Designing a helical minibinder against phenolic acid decarboxylase

The surface this binder covers on phenolic acid decarboxylase, from Basidiomycota, is a short helical stretch bordered by loops and strands, with a mix of aromatic rings, prolines and charged side chains. The binder has 70 residues and meets this patch with two helices.

Target sequence: MSSTTTAQESRSAPAHFEEMLDHHFEYTYDNGWRYEFWVPNHERIIYAIHGGPMAGRLNYQTAYYQRIRKDMWQVSWVEETGTTVTICLDLPEKRITTFMAFSKGHWDYPEKAHGYKREKLDQWRELSKIGNQTTDRHILPEQATINKIYKGKGSLQEIEMEWPTL

Starting binder: SRELLRRIERALEQILEDLREVLRALERQYEEAGNDYNARRIIAEAMNEVRYMLLEAAYYLVQVREMLAQ

Predicted starting complex, target first:
């Protein structure tokens, strides 16, 4: 057995995950916020923010990929700050529809939500403790246009699967 | 200059504190409005605007701090 004998086997990849695997998306929200993300496998998302008030933020999270239909996928994750994000990607139309439920800490202290997760993990998790996780949410529904799609990690950093993350 | 950047940093920190105080006051007004849906809607819109101001100020604070770290 490998060095991961106590680790639970990874989840099985959703059917047709090749439609998403190793894809890299650069996209611009209608409000002008610019993001990119890469799909390294069916259990993670890696992303960076390049425009908007959170520009400079680099993150990775456990991600849940669900196929709506051919080339249309929903991707969801919970952030260390307590913020919840769901993205629906419509690849033929090159549109993204996003639901964000920001935690009170993330929204009230955004200067503490900047940076790279590897360096800021504990600080981000302290934000998740602010307010009531059930009722203290700021909802931000946004839509974006996919500007570029390609295969590979590009300039994003690879991660190790054993790194702590929600 | 570094002295100017530190003055800007302190000013942005004060702006964030002030915006949080405004947000806190609006949250109290929201709770006090009870079942008055129109008042709650107007107050919620004001809170949303203050939150976007917070986001912008926080962005520039981070930028200034990065400049100071070089």
């Amino acid at each position: 057995m490998s060095s991961t004998t106590t680790a639970q086997e990874s989840r099985s990849a959703p059917a047709h995950f090749e439609e998403m695997l190793d894809h890299h998306f650069e996209y611009t929200y209608d409000n002008g916020w610019r993001y990119e993300f890469w799909v390294p496998n069916h259990e993670r998302i890696i992303y960076a923010i390049h425009g908007g008030p959170m520009a400079g933020r680099l993150n990775y999270q456990t991600a849940y990929y669900q196929r709506i239909r051919k080339d249309m996928w929903q991707v969801s994750w919970v952030e260390e700050t307590g913020t919840t994000v769901t993205i629906c990607l419509d690849l033929p139309e090159k549109r993204i529809t996003t639901f964000m439920a920001f935690s009170k800490g993330h929204w009230d202290y955004p200067e503490k939500a900047h940076g790279y997760k590897r360096e800021k993990l504990d600080q981000w998790r302290e934000l998740s403790k602010i307010g009531n996780q059930t009722t203290d949410r700021h909802i931000l529904p946004e839509q974006a246009t996919i500007n570029k799609i390609y295969k590979g990690k590009g300039s994003l950093q690879e991660i190790e699967m054993e790194w702590p993350t929600l | 200059s570094r002295e100017l950047l530190r003055r800007i940093e302190r000013a942005l920190e004060q702006i964030l504190e002030d915006l949080r105080e405004v947000l806190r006051a609006l949250e109290r007004q929201y709770e006090e409005a009870g079942n008055d849906y129109n008042a709650r809607r107007i107050i919620a819109e004001a809170m949303n605007e203050v939150r976007y101001m917070l986001l912008e100020a926080a962005y520039y604070l981070v930028q200034v701090r990065e400049m100071l770290a070089q």

Every structure and outcome here is a computed prediction, and none has been confirmed by experiment. Each design applies its changes to the running best, which at first is the starting binder.

Design 1. L55F changes a leucine on the binder's second helix that rests against target Pro53, Trp107 and Pro110. For the binder carrying it, predicted association is on par with the running best. Phe55 keeps those partners and also reaches target Trp33, Met54 and Phe102, but the wider contact brings no clear gain, and the change is not kept.

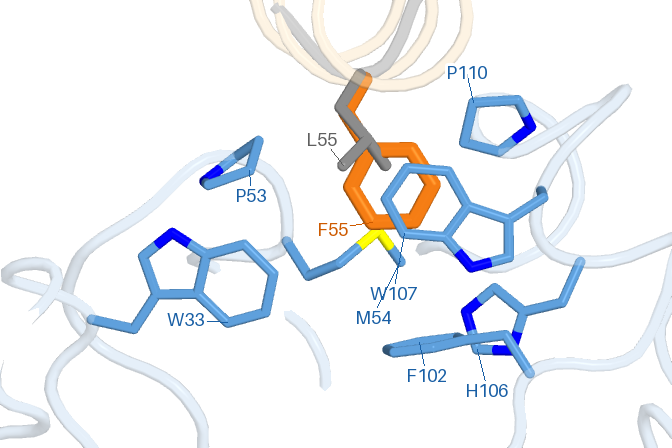
L55F, with the old side chain gray, the new one orange and target residues, including Trp33, Pro53, Phe102 and Trp107, blue. In every panel, a dashed line is a polar contact in that particular model; the description keeps to bonds found in a majority of the models.

Design 2. L23S, L54K and L55F come together. Leu23, on the first helix, only grazes target Asp108, Leu54 lies against that same aspartate, and Leu55 sits as described above. With these changes, predicted binding improves greatly, and this becomes the running best. Ser23 has no stable contact, Lys54 forms a salt bridge with target Asp108 and leans on Pro110, and Phe55 adds target Trp33, Phe102 and His106. Giving an acid a positive partner in place of a leucine is the likeliest explanation, especially as L55F alone is neutral, but no design isolates L54K.

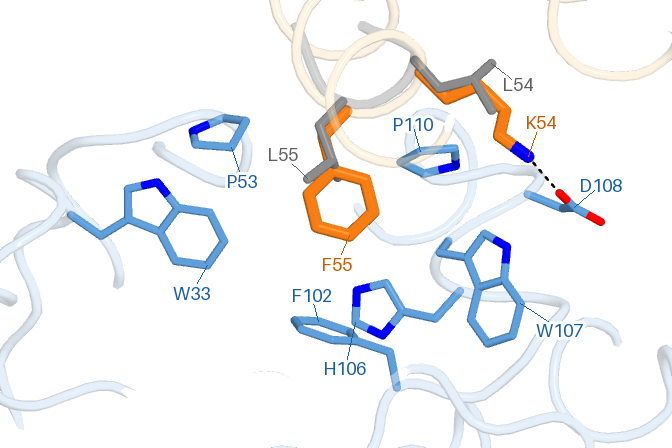
L55F and L54K beside target Pro53, Phe102, Trp107, Asp108 and Pro110.

Design 3. R51Q replaces a second-helix arginine that lies against target Trp107 and His138 and hydrogen bonds to the histidine. The prediction marks this as probably a worse binder. Gln51 touches and hydrogen bonds to Trp107 but gives up His138. Binder Asn48 also loses its hydrogen bond to His138, and binder Phe55 its contact with target Trp33. The new bonds apparently do not repay those losses.

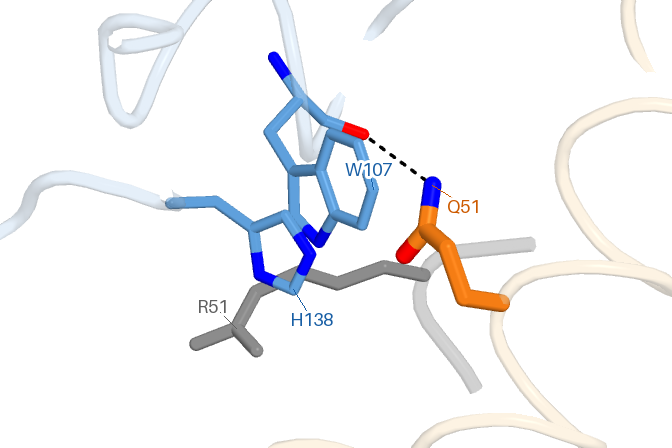
R51Q with target Trp107 and His138.

Design 4. L16M, R20P and A58K alter three binder residues around target Glu111. Leu16 touches it, and Ala58 touches both it and target Pro110. Arg20, on the first helix, forms a salt bridge with it, hydrogen bonds to the backbone of target Asp108 and rests on Tyr109. Predicted association is strongly disfavored relative to the running best, and no reliable bound arrangement emerges. Proline would remove the arginine's bonds and could distort the helix, though the other changes may contribute.

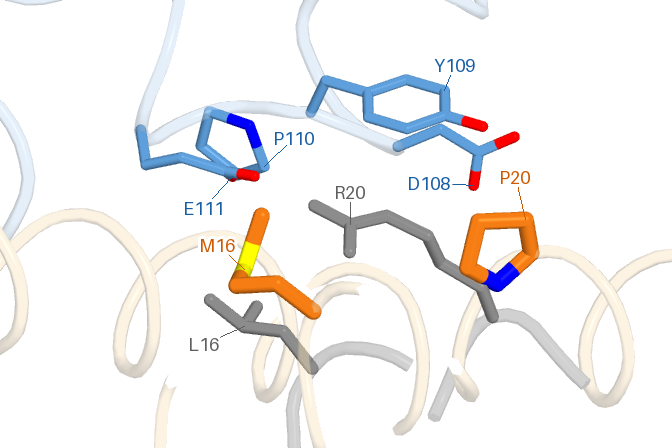
R20P and L16M, overlaid on the earlier pose, with target Asp108, Tyr109 and Glu111.

Design 5. R20Y changes only the arginine that engages target Asp108, Tyr109 and Glu111. With it, predicted binding weakens sharply, and the binder cannot be placed with confidence. Tyrosine is large and can donate a hydrogen bond, so the missing ingredient is probably arginine's positive charge or its ability to bond in several directions.

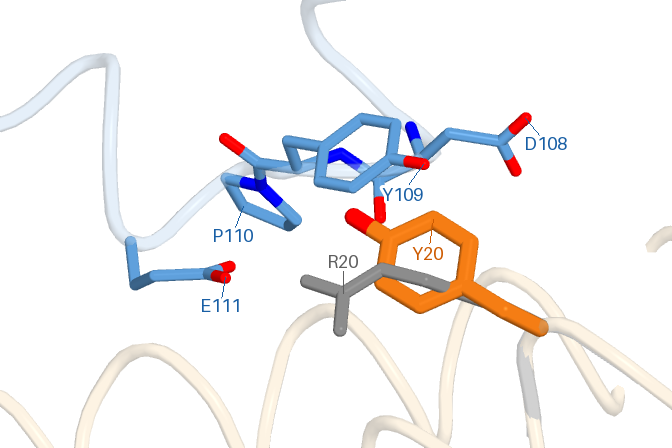
R20Y, overlaid on the earlier pose, near target Asp108 through Glu111.

Design 6. R20H, Y52E and K54R change that same arginine, a tyrosine that brushes target Trp33 and Leu140, and the lysine paired with target Asp108. The result is predicted to be a much worse binder, with no dependable placement. Since Arg54 preserves the positive charge, the stronger suspects are the loss of Arg20 and perhaps the added acid.

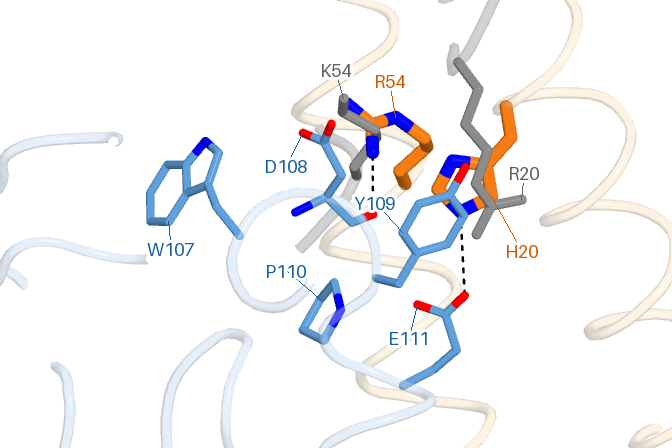
R20H and K54R with target Trp107 through Glu111.

Design 7. R51I changes the arginine lying against target Trp107 and His138. For this binder, predicted association is favored over the running best, so the change is carried forward. Ile51 contacts both rings without the hydrogen bond, while binder Arg20 gains packing against target Asp108 and binder Asn48 against His138. Taken with the glutamine result, this suggests that nonpolar contact across both rings matters more here than hydrogen bonding.

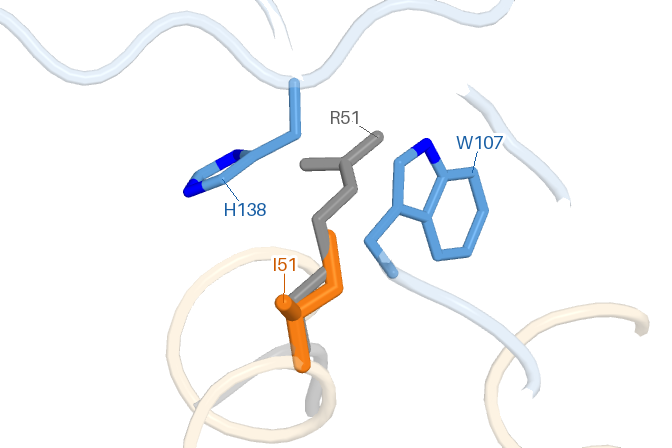
R51I with target Trp107 and His138.

Design 8. L16E replaces the first-helix leucine that touches target Glu111. With this change, modelled binding weakens greatly, leaving no trustworthy complex to inspect. A likely cause is repulsion between the new glutamate and Glu111, and the new acid might also compete for binder Arg20, one helical turn away.

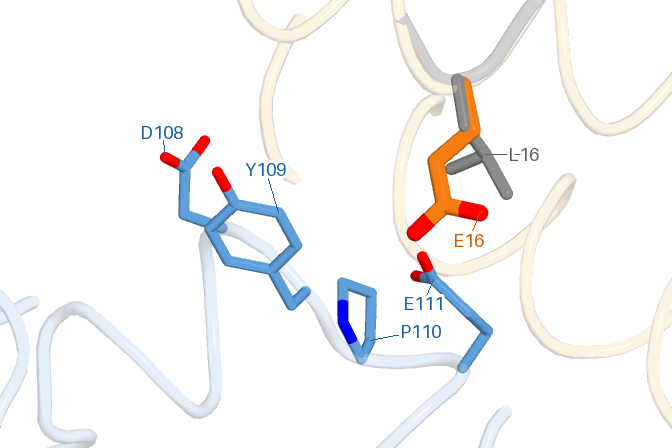
L16E, overlaid on the earlier pose, near target Asp108 through Glu111.

Design 9. R20W puts tryptophan in place of the arginine bonded to target Asp108 and Glu111. This is expected to be a far worse binder, and its position on the target is uncertain. As with tyrosine, aromatic bulk seems no substitute for a charged group at this acidic site.

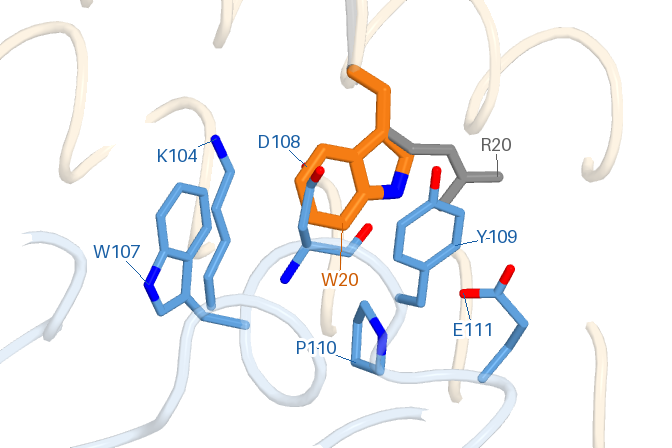
R20W, overlaid on the earlier pose, with target Asp108, Tyr109 and Glu111.

Design 10. N48T, K54L and A58G all fall on the second helix, where Asn48 touches target His138, Lys54 pairs with target Asp108, and Ala58 meets target Pro110 and Glu111. Computed association is heavily disfavored, and no convincing complex forms. Leucine cannot make the salt bridge, which is a plausible cause, but this design cannot separate the three effects.

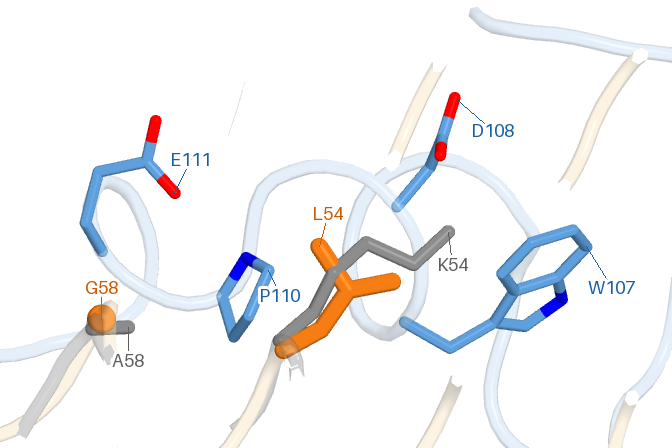
K54L and A58G, overlaid on the earlier pose, with target Asp108, Pro110 and Glu111.

Design 11. A58G alone removes the methyl group that meets target Pro110 and Glu111. With it, predicted binding holds steady, and the running best stays. Gly58 only skims Glu111, so the methyl appears dispensable. That points to N48T, K54L or a combined effect as the trouble in design 10.

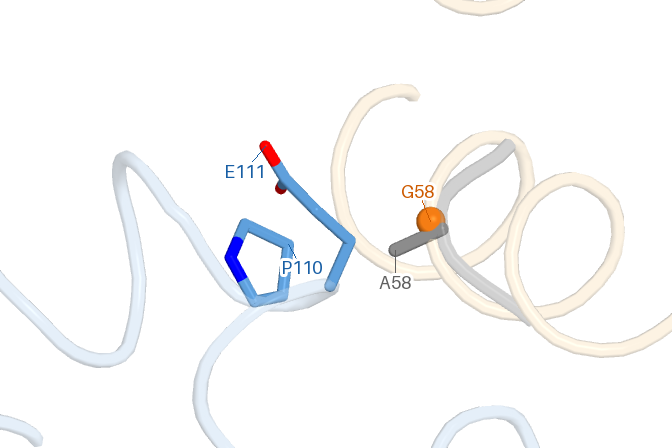
A58G with target Pro110 and Glu111.

Design 12. Y52L replaces a tyrosine that, in the running best, touches and hydrogen bonds to target His138. By prediction, this is probably a neutral change, and it is not kept. Leu52 has no lasting contact with the target, which suggests that the tyrosine's hydrogen bond is worth little.

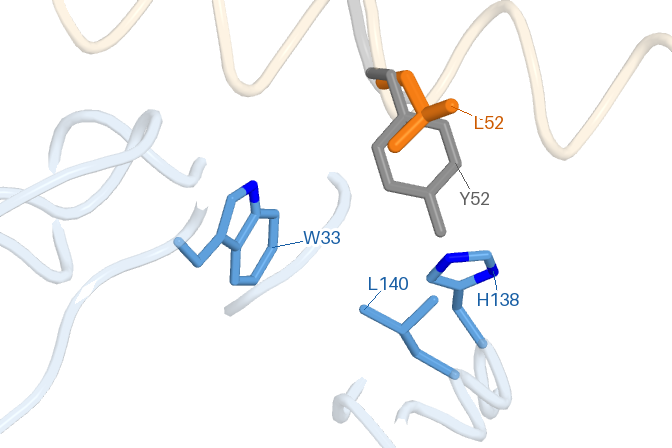
Y52L with target Trp33, His138 and Leu140.

Design 13. R20N, E27W and Y59S change the arginine at target Asp108 and Glu111, a first-helix glutamate paired with target Lys104, and a tyrosine resting on target Pro53. Predicted association falls far below the running best, with no reliable placement. Giving up two salt bridges and an aromatic contact could explain this, though the share of each is unknown.

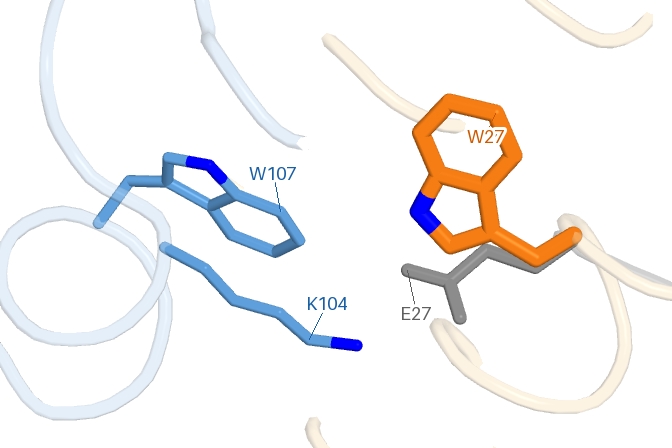
E27W, overlaid on the earlier pose, with target Lys104 and Trp107.

Design 14. E27F, I51L and E56N change the partner of target Lys104, the isoleucine on target Trp107 and His138, and a glutamate just reaching target Pro53. With these, predicted binding weakens sharply. Leu51 and Asn56 keep their predecessors' contacts, but Phe27 finds no stable partner. Binder Leu16 slips off target Glu111 and binder Lys54 loses its packing on target Asp108 and Pro110, although binder Tyr52 gains a hydrogen bond to target Glu142. The lost Lys104 salt bridge and a shifted fit may both matter.

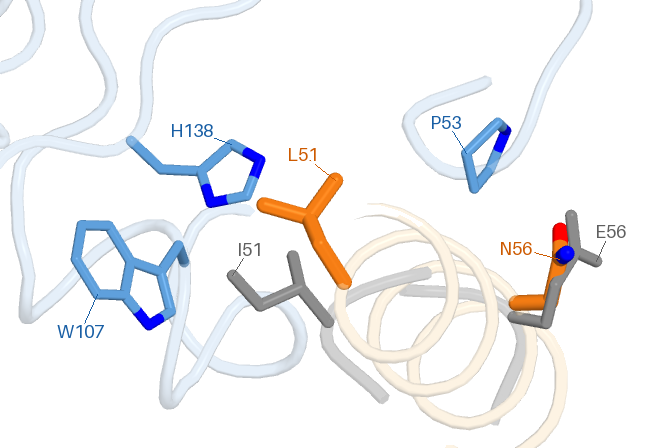
I51L and E56N with target Pro53, Trp107 and His138.

Design 15. E27W, K54T and V62H replace the partners of target Lys104 and Asp108, plus a valine touching target His114. The prediction is a much worse binder whose placement is unresolved. Neither salt bridge can survive these changes, which is a reasonable explanation, though binder His62 could also fit poorly.

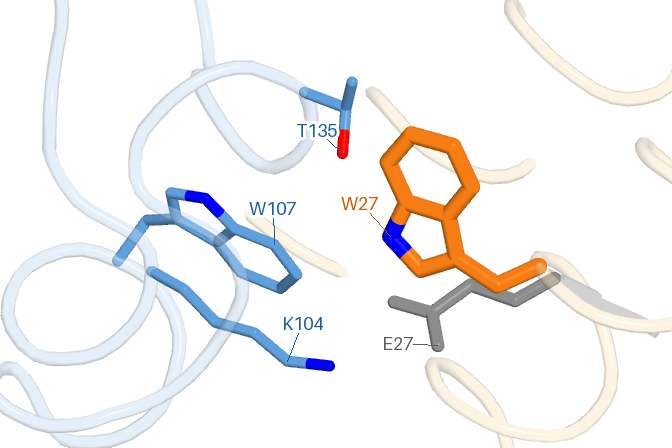
E27W, overlaid on the earlier pose, with target Lys104, Trp107 and Thr135.

Design 16. R20I, F55V and E56H change the arginine paired with target Glu111, the phenylalanine among target Pro53, Phe102, Trp107 and Pro110, and the glutamate grazing Pro53. Modelled association is strongly disfavored, and no credible complex appears. Losing Arg20 may be enough, judging from its single changes, and valine would also fill less of the space among those rings.

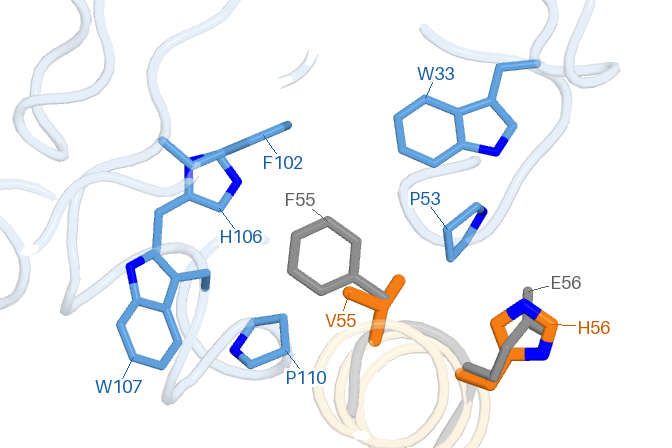
F55V and E56H, overlaid on the earlier pose, with target Pro53, Phe102, Trp107 and Pro110.

Design 17. E27L, A58I and R65Q alter the partner of target Lys104, the alanine against target Pro110 and Glu111, and an arginine at the edge of Glu111. With them, predicted binding drops steeply, and the bound position is unclear. The missing salt bridge, or crowding by a branched side chain at binder position 58, could be responsible.

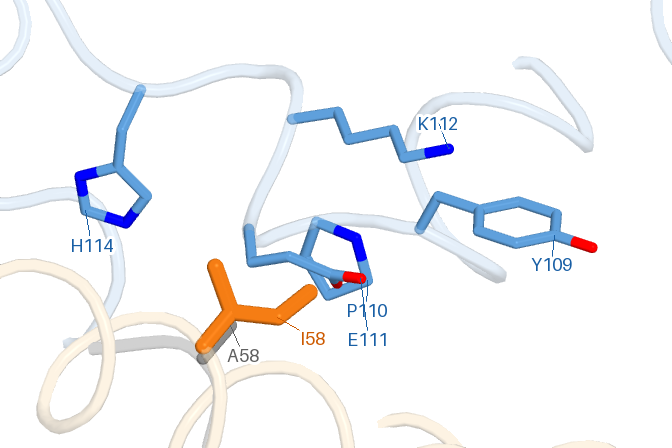
A58I, overlaid on the earlier pose, with target Pro110, Glu111 and His114.

Design 18. I51R, K54L and M67A change the isoleucine on target Trp107 and His138, the lysine on target Asp108 and Pro110, and a methionine with no regular target contact. This is predicted to be a far worse binder. Arg51 keeps Trp107 and takes over the salt bridge to Asp108, but leaves His138. Leu54 touches only Pro110, and Ala67 stays off the interface. Binder Arg20 and Asn48 lose the packing they gained in design 7. Reverting positions 51 and 54 probably explains the drop, and a salt bridge from another position apparently does not compensate.

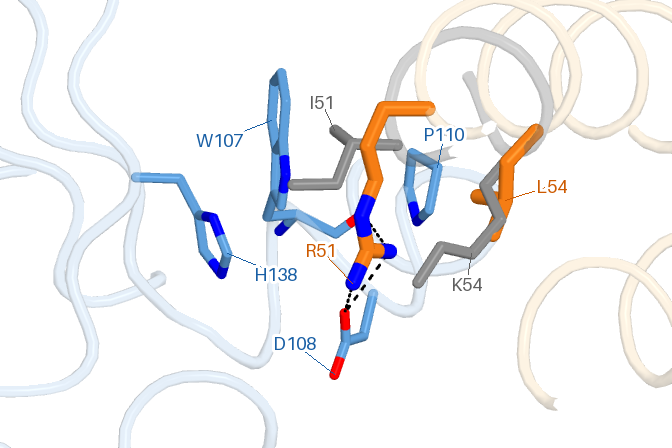
K54L and I51R with target Trp107, Asp108, Pro110 and His138.

The best overall is design 7, which carries L23S, R51I, L54K and L55F. It is predicted to bind far better than the starting binder, and its interface is modelled with confidence.

Final binder: SRELLRRIERALEQILEDLREVSRALERQYEEAGNDYNARRIIAEAMNEVIYMKFEAAYYLVQVREMLAQ

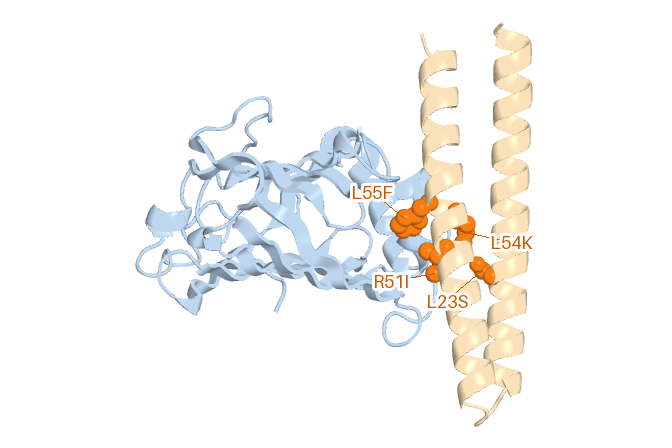
The whole final complex, with the target pale blue, the binder pale orange and side chains that differ from the start as orange spheres.

For this target, the predictions favor matched charges around a nonpolar center. The clearest requirement is binder Arg20, which engages target Glu111 and the Asp108 backbone, since every design that replaces it fares far worse. They also favor Lys54 opposite target Asp108 and Glu27 opposite target Lys104, although both are changed only alongside other positions.

In the center, they favor isoleucine over arginine or glutamine at binder position 51, spanning target Trp107 and His138. Position 55 suits a sizeable hydrophobic side chain against target Pro53, Trp107 and Pro110, with leucine and phenylalanine about equal when compared directly. Binder position 52 tolerates leucine, and position 58 tolerates glycine. Avoid an acid at binder position 16, beside target Glu111, and avoid trading salt bridges for neutral bulk. Large side chains at position 58 are also suspect, though that evidence comes only from combined changes.